# Substitutions in a minibinder against a Nitrososphaerota DUF4372 protein

A glutamine stands among the valines, leucines and methionine of a helical surface on the target, a DUF4372 domain-containing protein from Nitrososphaerota. Its amide offers hydrogen bonds within a largely nonpolar patch bordered by charged residues. Every structure and binding effect described here is computed, not measured.

Target sequence: MENSNLNYTSILNHFVVNSILTEKQTSIIYNKIMKSKPSKKMTSGAYYRQLGQCRTKIRKIVYTLLLLRLFSVLDVGTFSVLDQLNNQLNVMLNKRSDEIDTTTLSNVISLVDDVIAKLVLI

Starting binder, 68 residues: MSPDARAALRLGERIAREERRRGVDLFLMFVVPSDDGRYWEAHFVDVSGPRFGFPVKLIPASEVRAAA

In silico complex, binder last:
């Protein structure tokens, strides 16, 4: 979360606010995946416990997605649409932040919300 | 935001408006310069019908510059 890319920080914050992950869990996952320099030190015991909790929550999220798919709350095309949306967002996030203003970021966030809302069949 | 980026946004929005007049529910997401600098990439979402699309249209950088 200490990434200097404004586009990345803005999108990430929006996703965290609308997710079931806490800010702390998101930071732990980010630092683990990105192999980032330590931003804060925890005792190794506390870190290990938090990482285990993150792994458990991620497993639960994946099983929940499968359950929603089995019940046809999400249709067969949902994951393809999410993958394509993620690819488009990655293009934007890999650009320098001075090329994308806050109005554009707000518009992108609004369009992402619209797409997600339309993917839910109930 | 640079003048070229603002011009690319205007051109991309014009494309989206023209498609919406024709019944294609196309909305501009963002514009970015291509890696080689020859184009601006206009990235859209298309919510027409039951399938979503994410088309990209390339606008020559010279055209963006002239519109800036």
């Amino acid at each position: 979360m200490e990434n200097s890319n404004l586009n990345y920080t803005s999108i990430l914050n929006h996703f965290v606010v609308n997710s079931i992950l806490t800010e702390k869990q998101t930071s732990i996952i980010y630092n683990k995946i990105m192999k980032s320099k330590p931003s804060k030190k925890m005792t190794s015991g506390a870190y290990y416990r938090q990482l285990g909790q993150c792994r458990t929550k991620i497993r639960k999220i994946v099983y929940t997605l499968l359950l929603l798919r089995l019940f046809s709350v999400l249709d067969v095309g949902t994951f393809s649409v999410l993958d394509q949306l993620n690819n488009q967002l990655n293009v934007m996030l890999n650009k320098r932040s001075d090329e994308i203003d806050t109005t554009t970021l707000s518009n992108v966030i609004s369009l992402v919300d619209d797409v997600i809302a339309k993917l839910v069949l109930i | 935001m640079s003048p070229d980026a603002r011009a690319a946004l205007r051109l991309g929005e014009r494309i989206a408006r023209e498609e919406r007049r024709r019944g294609v529910d196309l909305f501009l997401m963002f514009v970015v310069p291509s890696d080689d600098g020859r184009y601006w990439e206009a990235h859209f979402v298309d919510v027409s019908g039951p399938r979503f699309g994410f088309p990209v249209k390339l606008i020559p950088a010279s055209e963006v510059r002239a519109a800036a």

That glutamine, target Gln88, meets binder Phe30 on the first strand, His43 on the second and Phe54 in a loop. Each step is compared with the parent, the best design up to that point.

## Step 1: W40H

W40H comes out about level in the prediction, and the parent stays. Binder Trp40, on the second strand, rests against target Glu99. The smaller histidine makes no lasting contact, but binder Pro33 now touches Glu99, which may compensate.

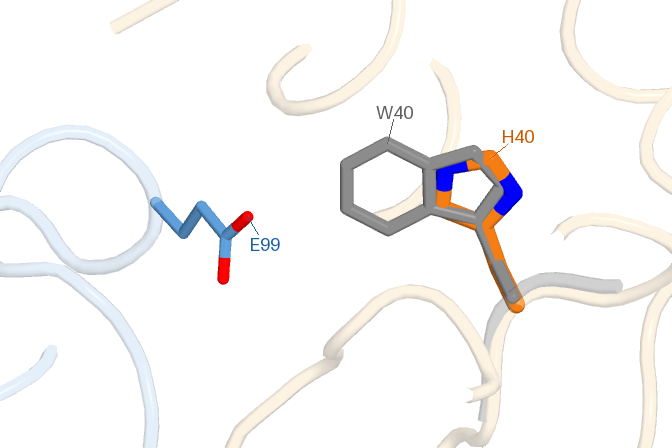
W40H beside target Glu99, with the old side chain gray, the new one orange and target residues blue. Dashes in these pictures mark polar contacts in a single prediction; the text counts only contacts that most of the models share.

## Step 2: V45F

V45F comes out behind in the prediction. Binder Val45, on the second strand, sits against target Leu111, whereas the variant cannot be placed reliably. The ring is probably too bulky for this spot.

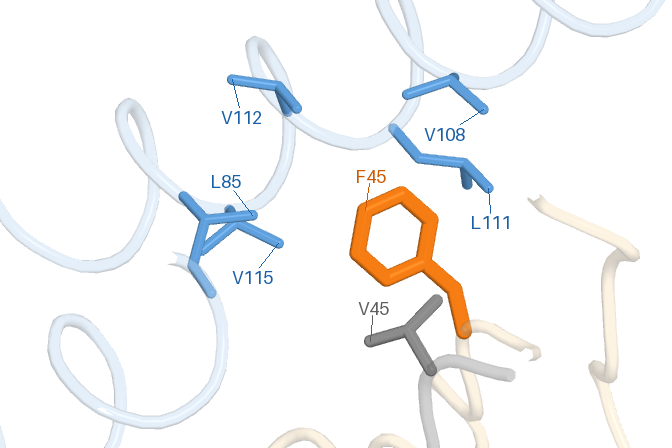
V45F among target Leu85, Val108, Leu111, Val112 and Val115.

## Step 3: F54M

The prediction puts F54M behind the parent. Binder Phe54 lies across target Val81, Gln84, Leu85 and Gln88, and its backbone hydrogen-bonds to Gln88. With methionine the binding mode is uncertain, suggesting that a rigid ring suits this helical face better than a flexible chain.

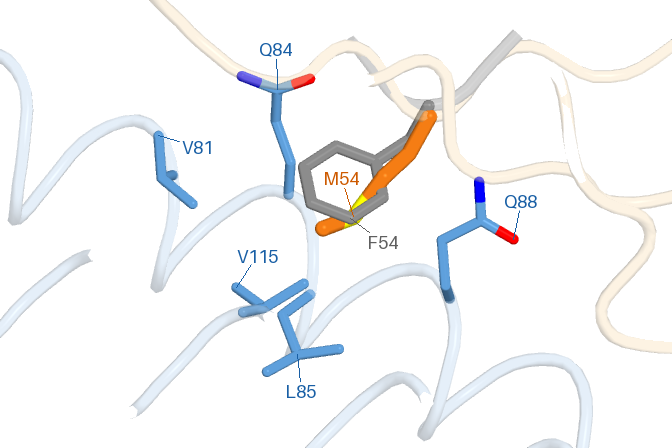
F54M with target Val81, Gln84, Leu85 and Gln88.

## Step 4: V47F

V47F comes out far ahead in the prediction and becomes the parent. Binder Val47, in a loop, only grazes target Lys118. Phenylalanine lies against both Val115 and Lys118, and binder Met29 gains contact with target Val108. The ring likely covers nonpolar surface beyond valine's reach, including the lysine's hydrocarbon stem.

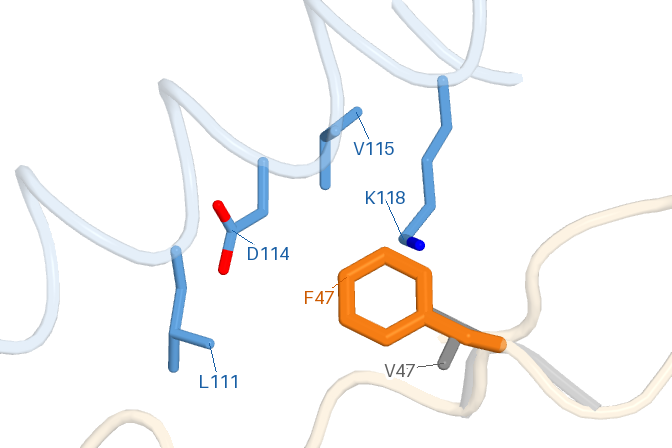
V47F near target Leu111, Asp114, Val115 and Lys118.

## Step 5: F52I/F54T

Together, F52I/F54T fall far behind in the prediction. In the parent's loop, Phe52 covers target Val81, Val115, Lys118 and Leu119, while Phe54 has added target Val115 to its contacts. The variant has no dependable placement. Two smaller, branched side chains may leave this patch poorly covered, though their effects cannot be separated.

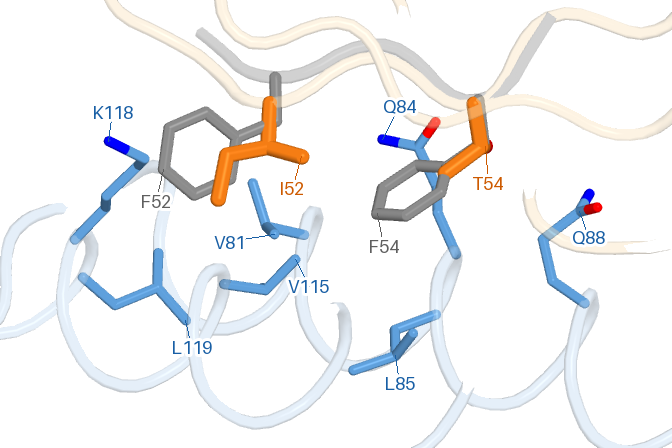
F52I/F54T laid onto the parent's pose, with target Val81, Gln88, Val115 and Leu119.

## Step 6: P33I/E41D

P33I/E41D also comes out far behind. The backbone of binder Pro33, on the first strand, hydrogen-bonds to target Lys95, and binder Glu41, on the second, just brushes target Val91. The variant's modelled complex is too uncertain to explain the loss.

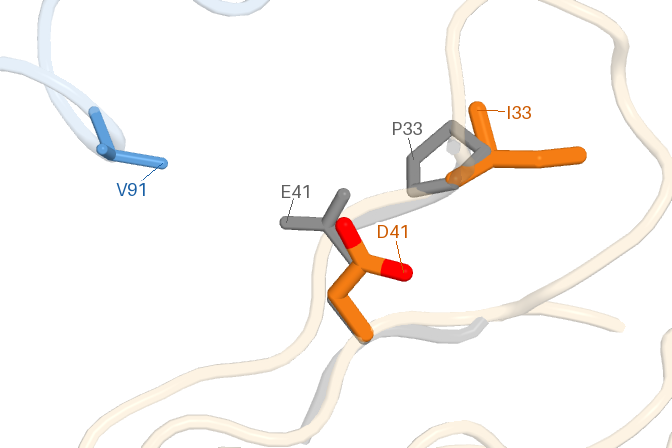
P33I/E41D laid onto the parent's pose, near target Val91.

## Step 7: L9D/F52P

L9D/F52P moves ahead in the prediction, and both substitutions are carried forward. Binder Leu9, in the helix, hardly reaches target Thr104, and aspartate there has no stable partner. Binder Pro52 keeps target Val81, Val115 and Lys118 but gives up Leu119.

Next door, binder Arg51 gains a salt bridge to target Asp75 and contact with Gly77. Binder Val32 reaches target Arg96, while binder Met29 and Phe30 lose target Val108. Proline may shape the loop to present the arginine, but neither substitution is tested alone.

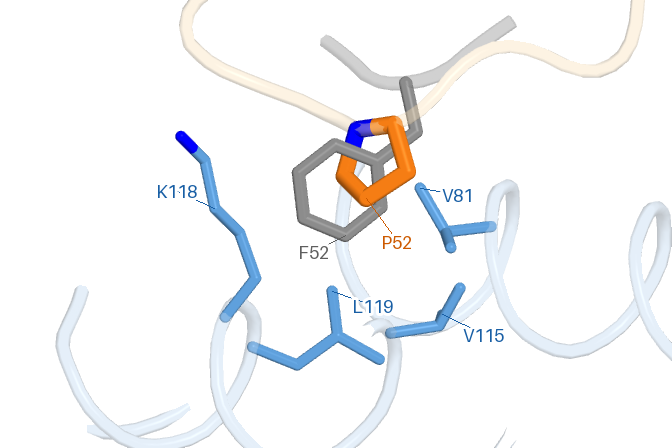
F52P with target Val81, Val115, Lys118 and Leu119.

## Step 8: A5M/M29V

With A5M/M29V, the design drops behind in the prediction. Binder Met5 reaches from the helix to target Arg96, where alanine made no lasting contact. On the first strand, Val29 keeps target Leu111 and adds Gln88 and Val108.

Target Gln88 trades its hydrogen bond with binder His43 for one with the Phe44 backbone, and no longer packs against Phe54. This rearrangement may outweigh the added contacts.

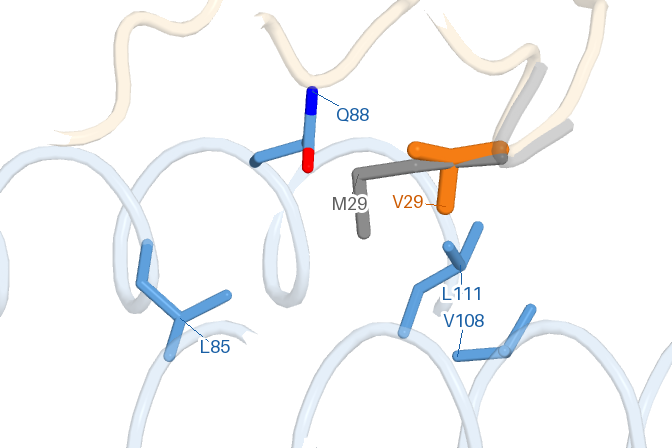
M29V among target Leu85, Gln88, Val108 and Leu111.

## Step 9: E41F/R51A

The prediction leaves E41F/R51A far behind. Binder Glu41 only skims target Lys95, and phenylalanine finds no steady partner. Alanine at binder position 51 loses the salt bridge to target Asp75, the contact with Gly77 and most of that with Val81. The binder shifts, and its Val32 leaves target Arg96. Losing the charge pair is a plausible cause, though E41F may contribute.

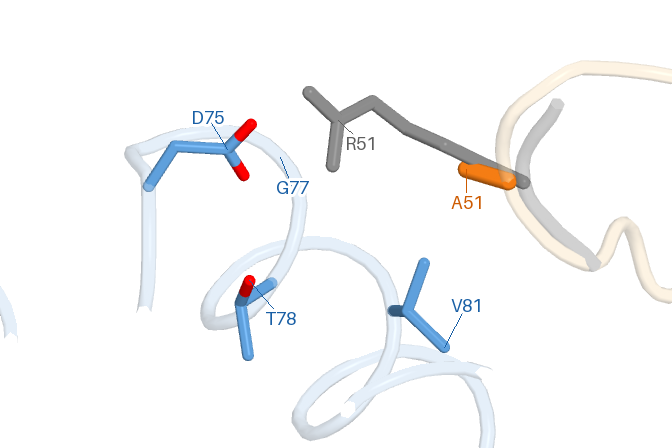
R51A near target Asp75, Gly77, Thr78 and Val81.

## Step 10: F30I/V32W

F30I/V32W, both on the first strand, comes out far behind. Binder Ile30 keeps target Val91 and Met92 but loses Gln88, while binder Trp32 adds target Val91 to Lys95 and Arg96. Binder His43 loses its hydrogen bond to target Gln88, and binder Val45 leaves target Leu111. Extra bulk at the edge apparently cannot offset a disturbed center.

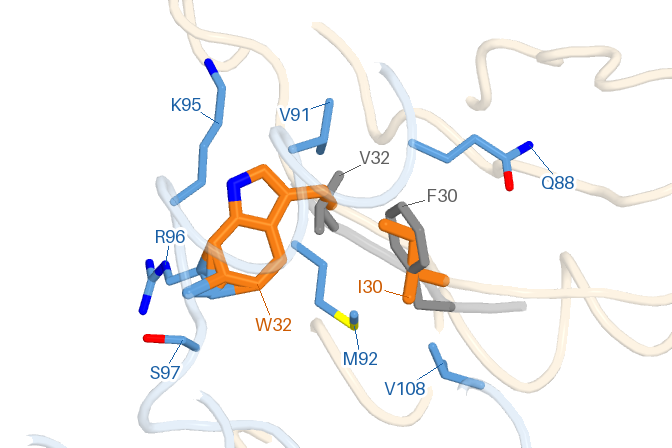
F30I/V32W with target Gln88, Val91, Met92, Lys95 and Arg96.

## Step 11: M1R/P33T

M1R/P33T comes out ahead in the prediction and is the new parent. Binder Met1 simply leans on target Asp101. Arginine adds a salt bridge there, plus hydrogen bonds to target Thr104 and the Glu99 backbone.

Binder Pro33 by now scarcely touches target Lys95. Threonine hydrogen-bonds to it through the backbone, and also touches and hydrogen-bonds to target Glu99. Binder Met29 and Phe30 regain target Val108, while binder Val32 loses target Arg96. Both new side chains are hydrogen-bond donors, which plausibly suits this acidic loop, but their shares are unknown.

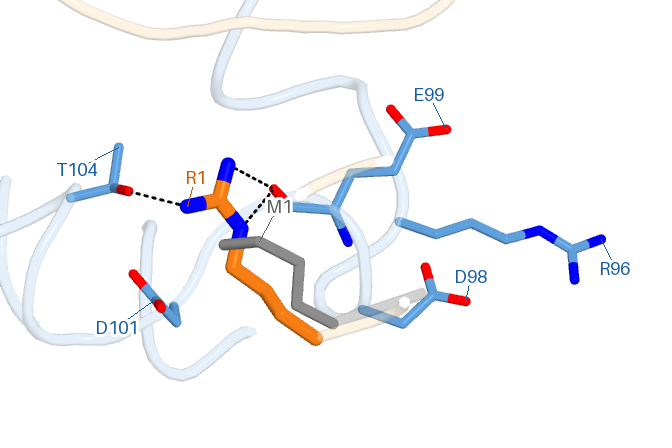
M1R beside target Asp98, Glu99, Asp101 and Thr104.

## Step 12: R1K/F30W

R1K/F30W lands far behind in the prediction. Binder Lys1 retains the links to target Asp101 and Thr104 but misses the Glu99 backbone. Binder Trp30 loses target Val91 and picks up Leu89 and Ile100, keeping Gln88, Met92 and Val108. A poorer fit of the larger ring, the lost hydrogen bond or both could be responsible.

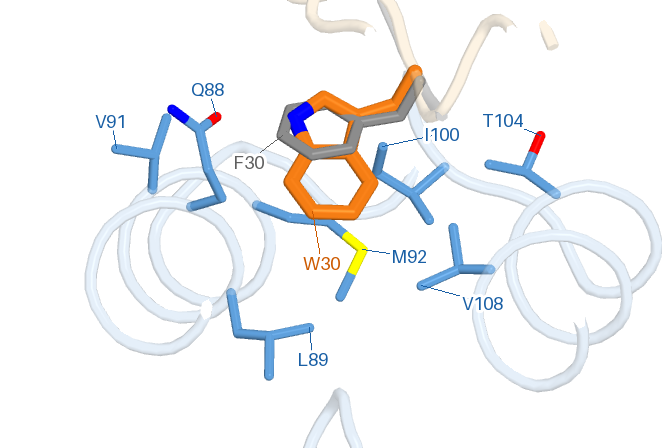
F30W among target Gln88, Leu89, Val91, Met92, Ile100 and Val108.

## Step 13: F27G/V31A

Trimming the first strand with F27G/V31A puts the design behind. Binder Phe27 rests on target Leu111, which glycine hardly reaches, and alanine loses binder Val31's faint contact with target Glu99 and Ile100. Binder Met29 also leaves target Val108. Both substitutions reduce strand propensity, so a looser strand may compound the lost packing.

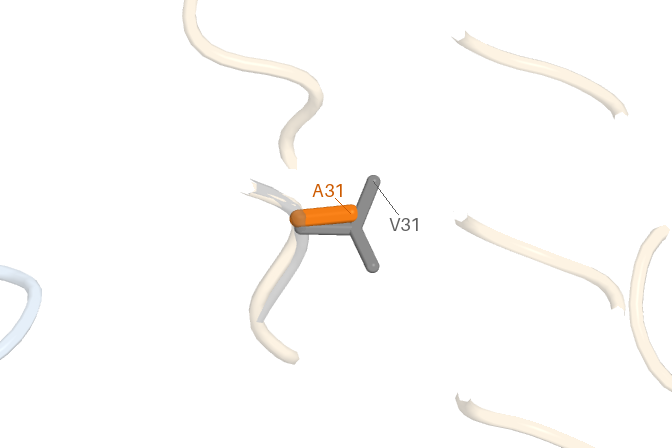
V31A, with no target residue close enough to be drawn.

## Step 14: S34D/F47R

In the prediction, S34D/F47R comes out far behind. Binder loop position 34 only grazes target Lys95 either way. Binder Phe47 lies on target Asp114 and Val115 in this parent; arginine instead forms a salt bridge to Asp114 and a backbone hydrogen bond to Lys118. Binder Pro52 loses target Lys118. Given step 4, polar links seem a poor exchange for the ring, although S34D is not excluded.

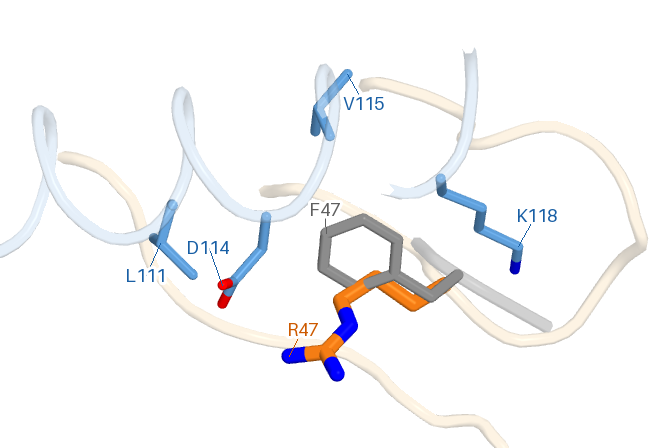
F47R near target Leu111, Asp114, Val115 and Lys118.

## Step 15: F30M/G49N

F30M/G49N trails far behind the parent, with no reliably modelled complex. Binder Phe30 normally nests among target Gln88, Val91, Met92 and Val108, while binder Gly49 has no regular contact. Methionine may fill that hollow less well, or asparagine may alter the loop.

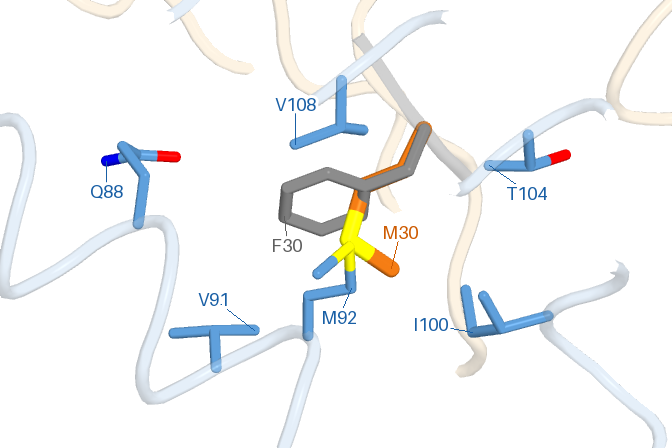
F30M laid onto the parent's pose, among target Gln88, Val91, Met92 and Val108.

## Step 16: R51S/F54M

The prediction places R51S/F54M behind. Binder Ser51 hydrogen-bonds to target Asp75 but lacks arginine's salt bridge and its packing on Gly77 and Val81. Binder Met54 keeps the ring's partners and adds a backbone hydrogen bond to target Gln88.

Elsewhere, binder Met29 gains a backbone hydrogen bond to target Asn107, binder Val45 reaches target Val115, and binder Arg1 releases the target's Glu99 backbone. The added contacts apparently do not cover the losses.

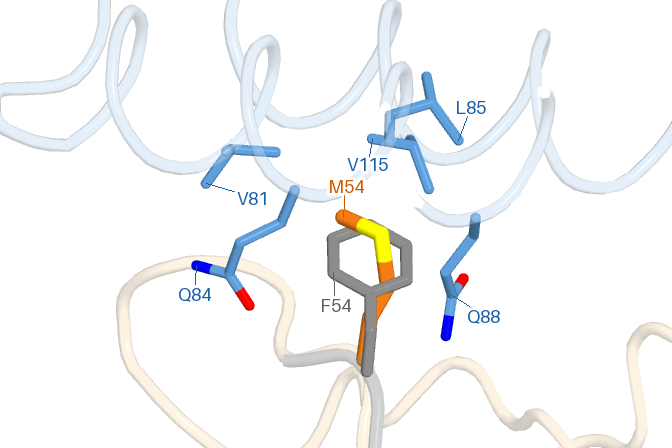
F54M with target Val81, Gln84, Leu85, Gln88 and Val115.

## Step 17: F54M

F54M alone also comes out behind, as in step 3, so it needs no change at position 51 to be costly. Binder Met54 gains the backbone hydrogen bond to target Gln88 but loses Val115, which binder Val45 picks up. Binder Arg1 again lets go of the target's Glu99 backbone. The flat ring seems the better fit in both parents.

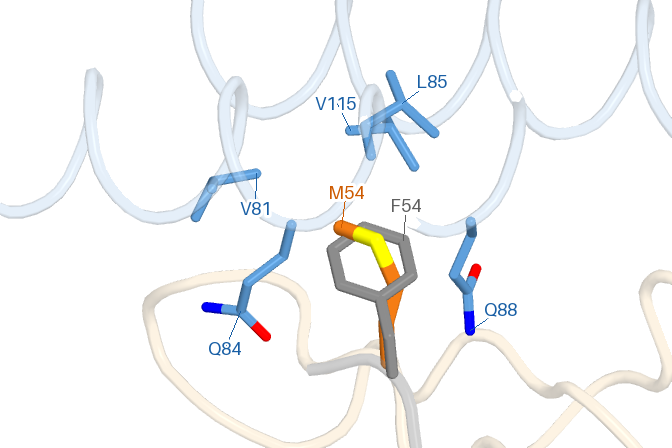
F54M beside target Val81, Leu85, Gln88 and Val115.

## Step 18: V45L

V45L falls behind in the prediction. Binder Leu45 keeps target Leu111 and extends to Val115, which binder Phe54 loses, while binder His43 adds packing on target Gln88. Read with V45F, this suggests that larger side chains here crowd their neighbors.

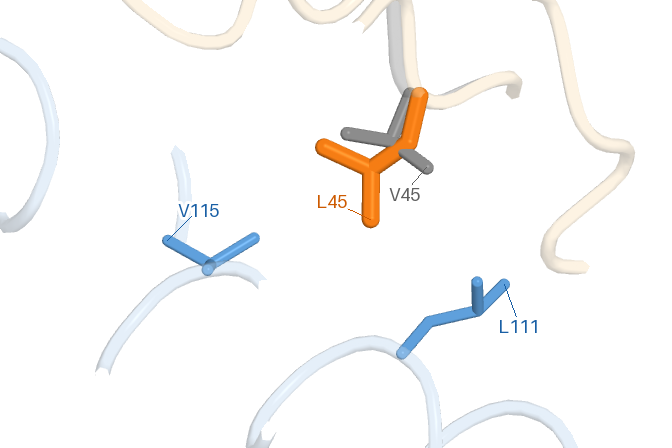
V45L against target Leu111 and Val115.

## The design with M1R/L9D/P33T/V47F/F52P

The best design is the parent from step 11, which includes the substitutions of steps 4 and 7. It comes out far ahead of the start in the prediction, with a confidently modelled interface.

Final sequence: RSPDARAADRLGERIAREERRRGVDLFLMFVVTSDDGRYWEAHFVDFSGPRPGFPVKLIPASEVRAAA

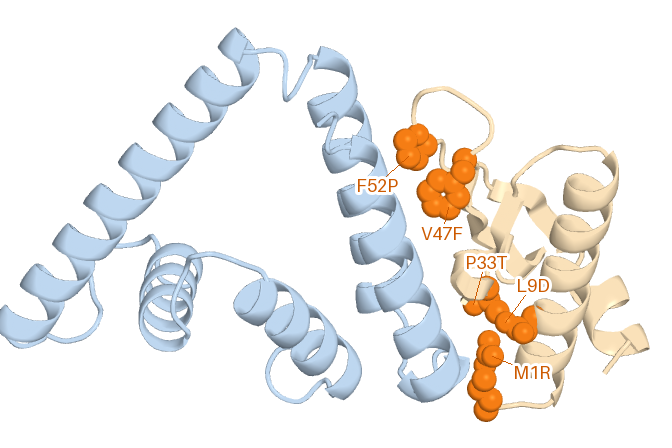
The whole final complex, with the target pale blue, the binder pale orange and side chains that differ from the start as orange spheres.

## What this target wants from a binder

The predictions favor a nonpolar center built on phenylalanines: binder Phe30 against target Val91, Met92 and Val108, binder Phe47 over target Val115, and binder Phe54 along the target helix from Val81 to Gln88. Single substitutions support the rings at 47 and 54, while the case for 30 rests on paired ones. Binder Phe27, Met29 and a compact Val45 cover target Leu111, and proline serves at position 52.

The favored design also matches the polar groups. Binder His43 hydrogen-bonds to target Gln88, binder Arg51 pairs with target Asp75, and binder Asp35 with target Lys95. Binder Arg1 and Thr33 supply donors to the target's acidic loop at Glu99 and Asp101.

The predictions disfavor enlarging binder Val45 or putting methionine at 54. With less certainty, because the substitutions come in pairs, they also disfavor replacing Phe30, placing arginine at 47, shortening Arg51 or trimming the first strand's side chains.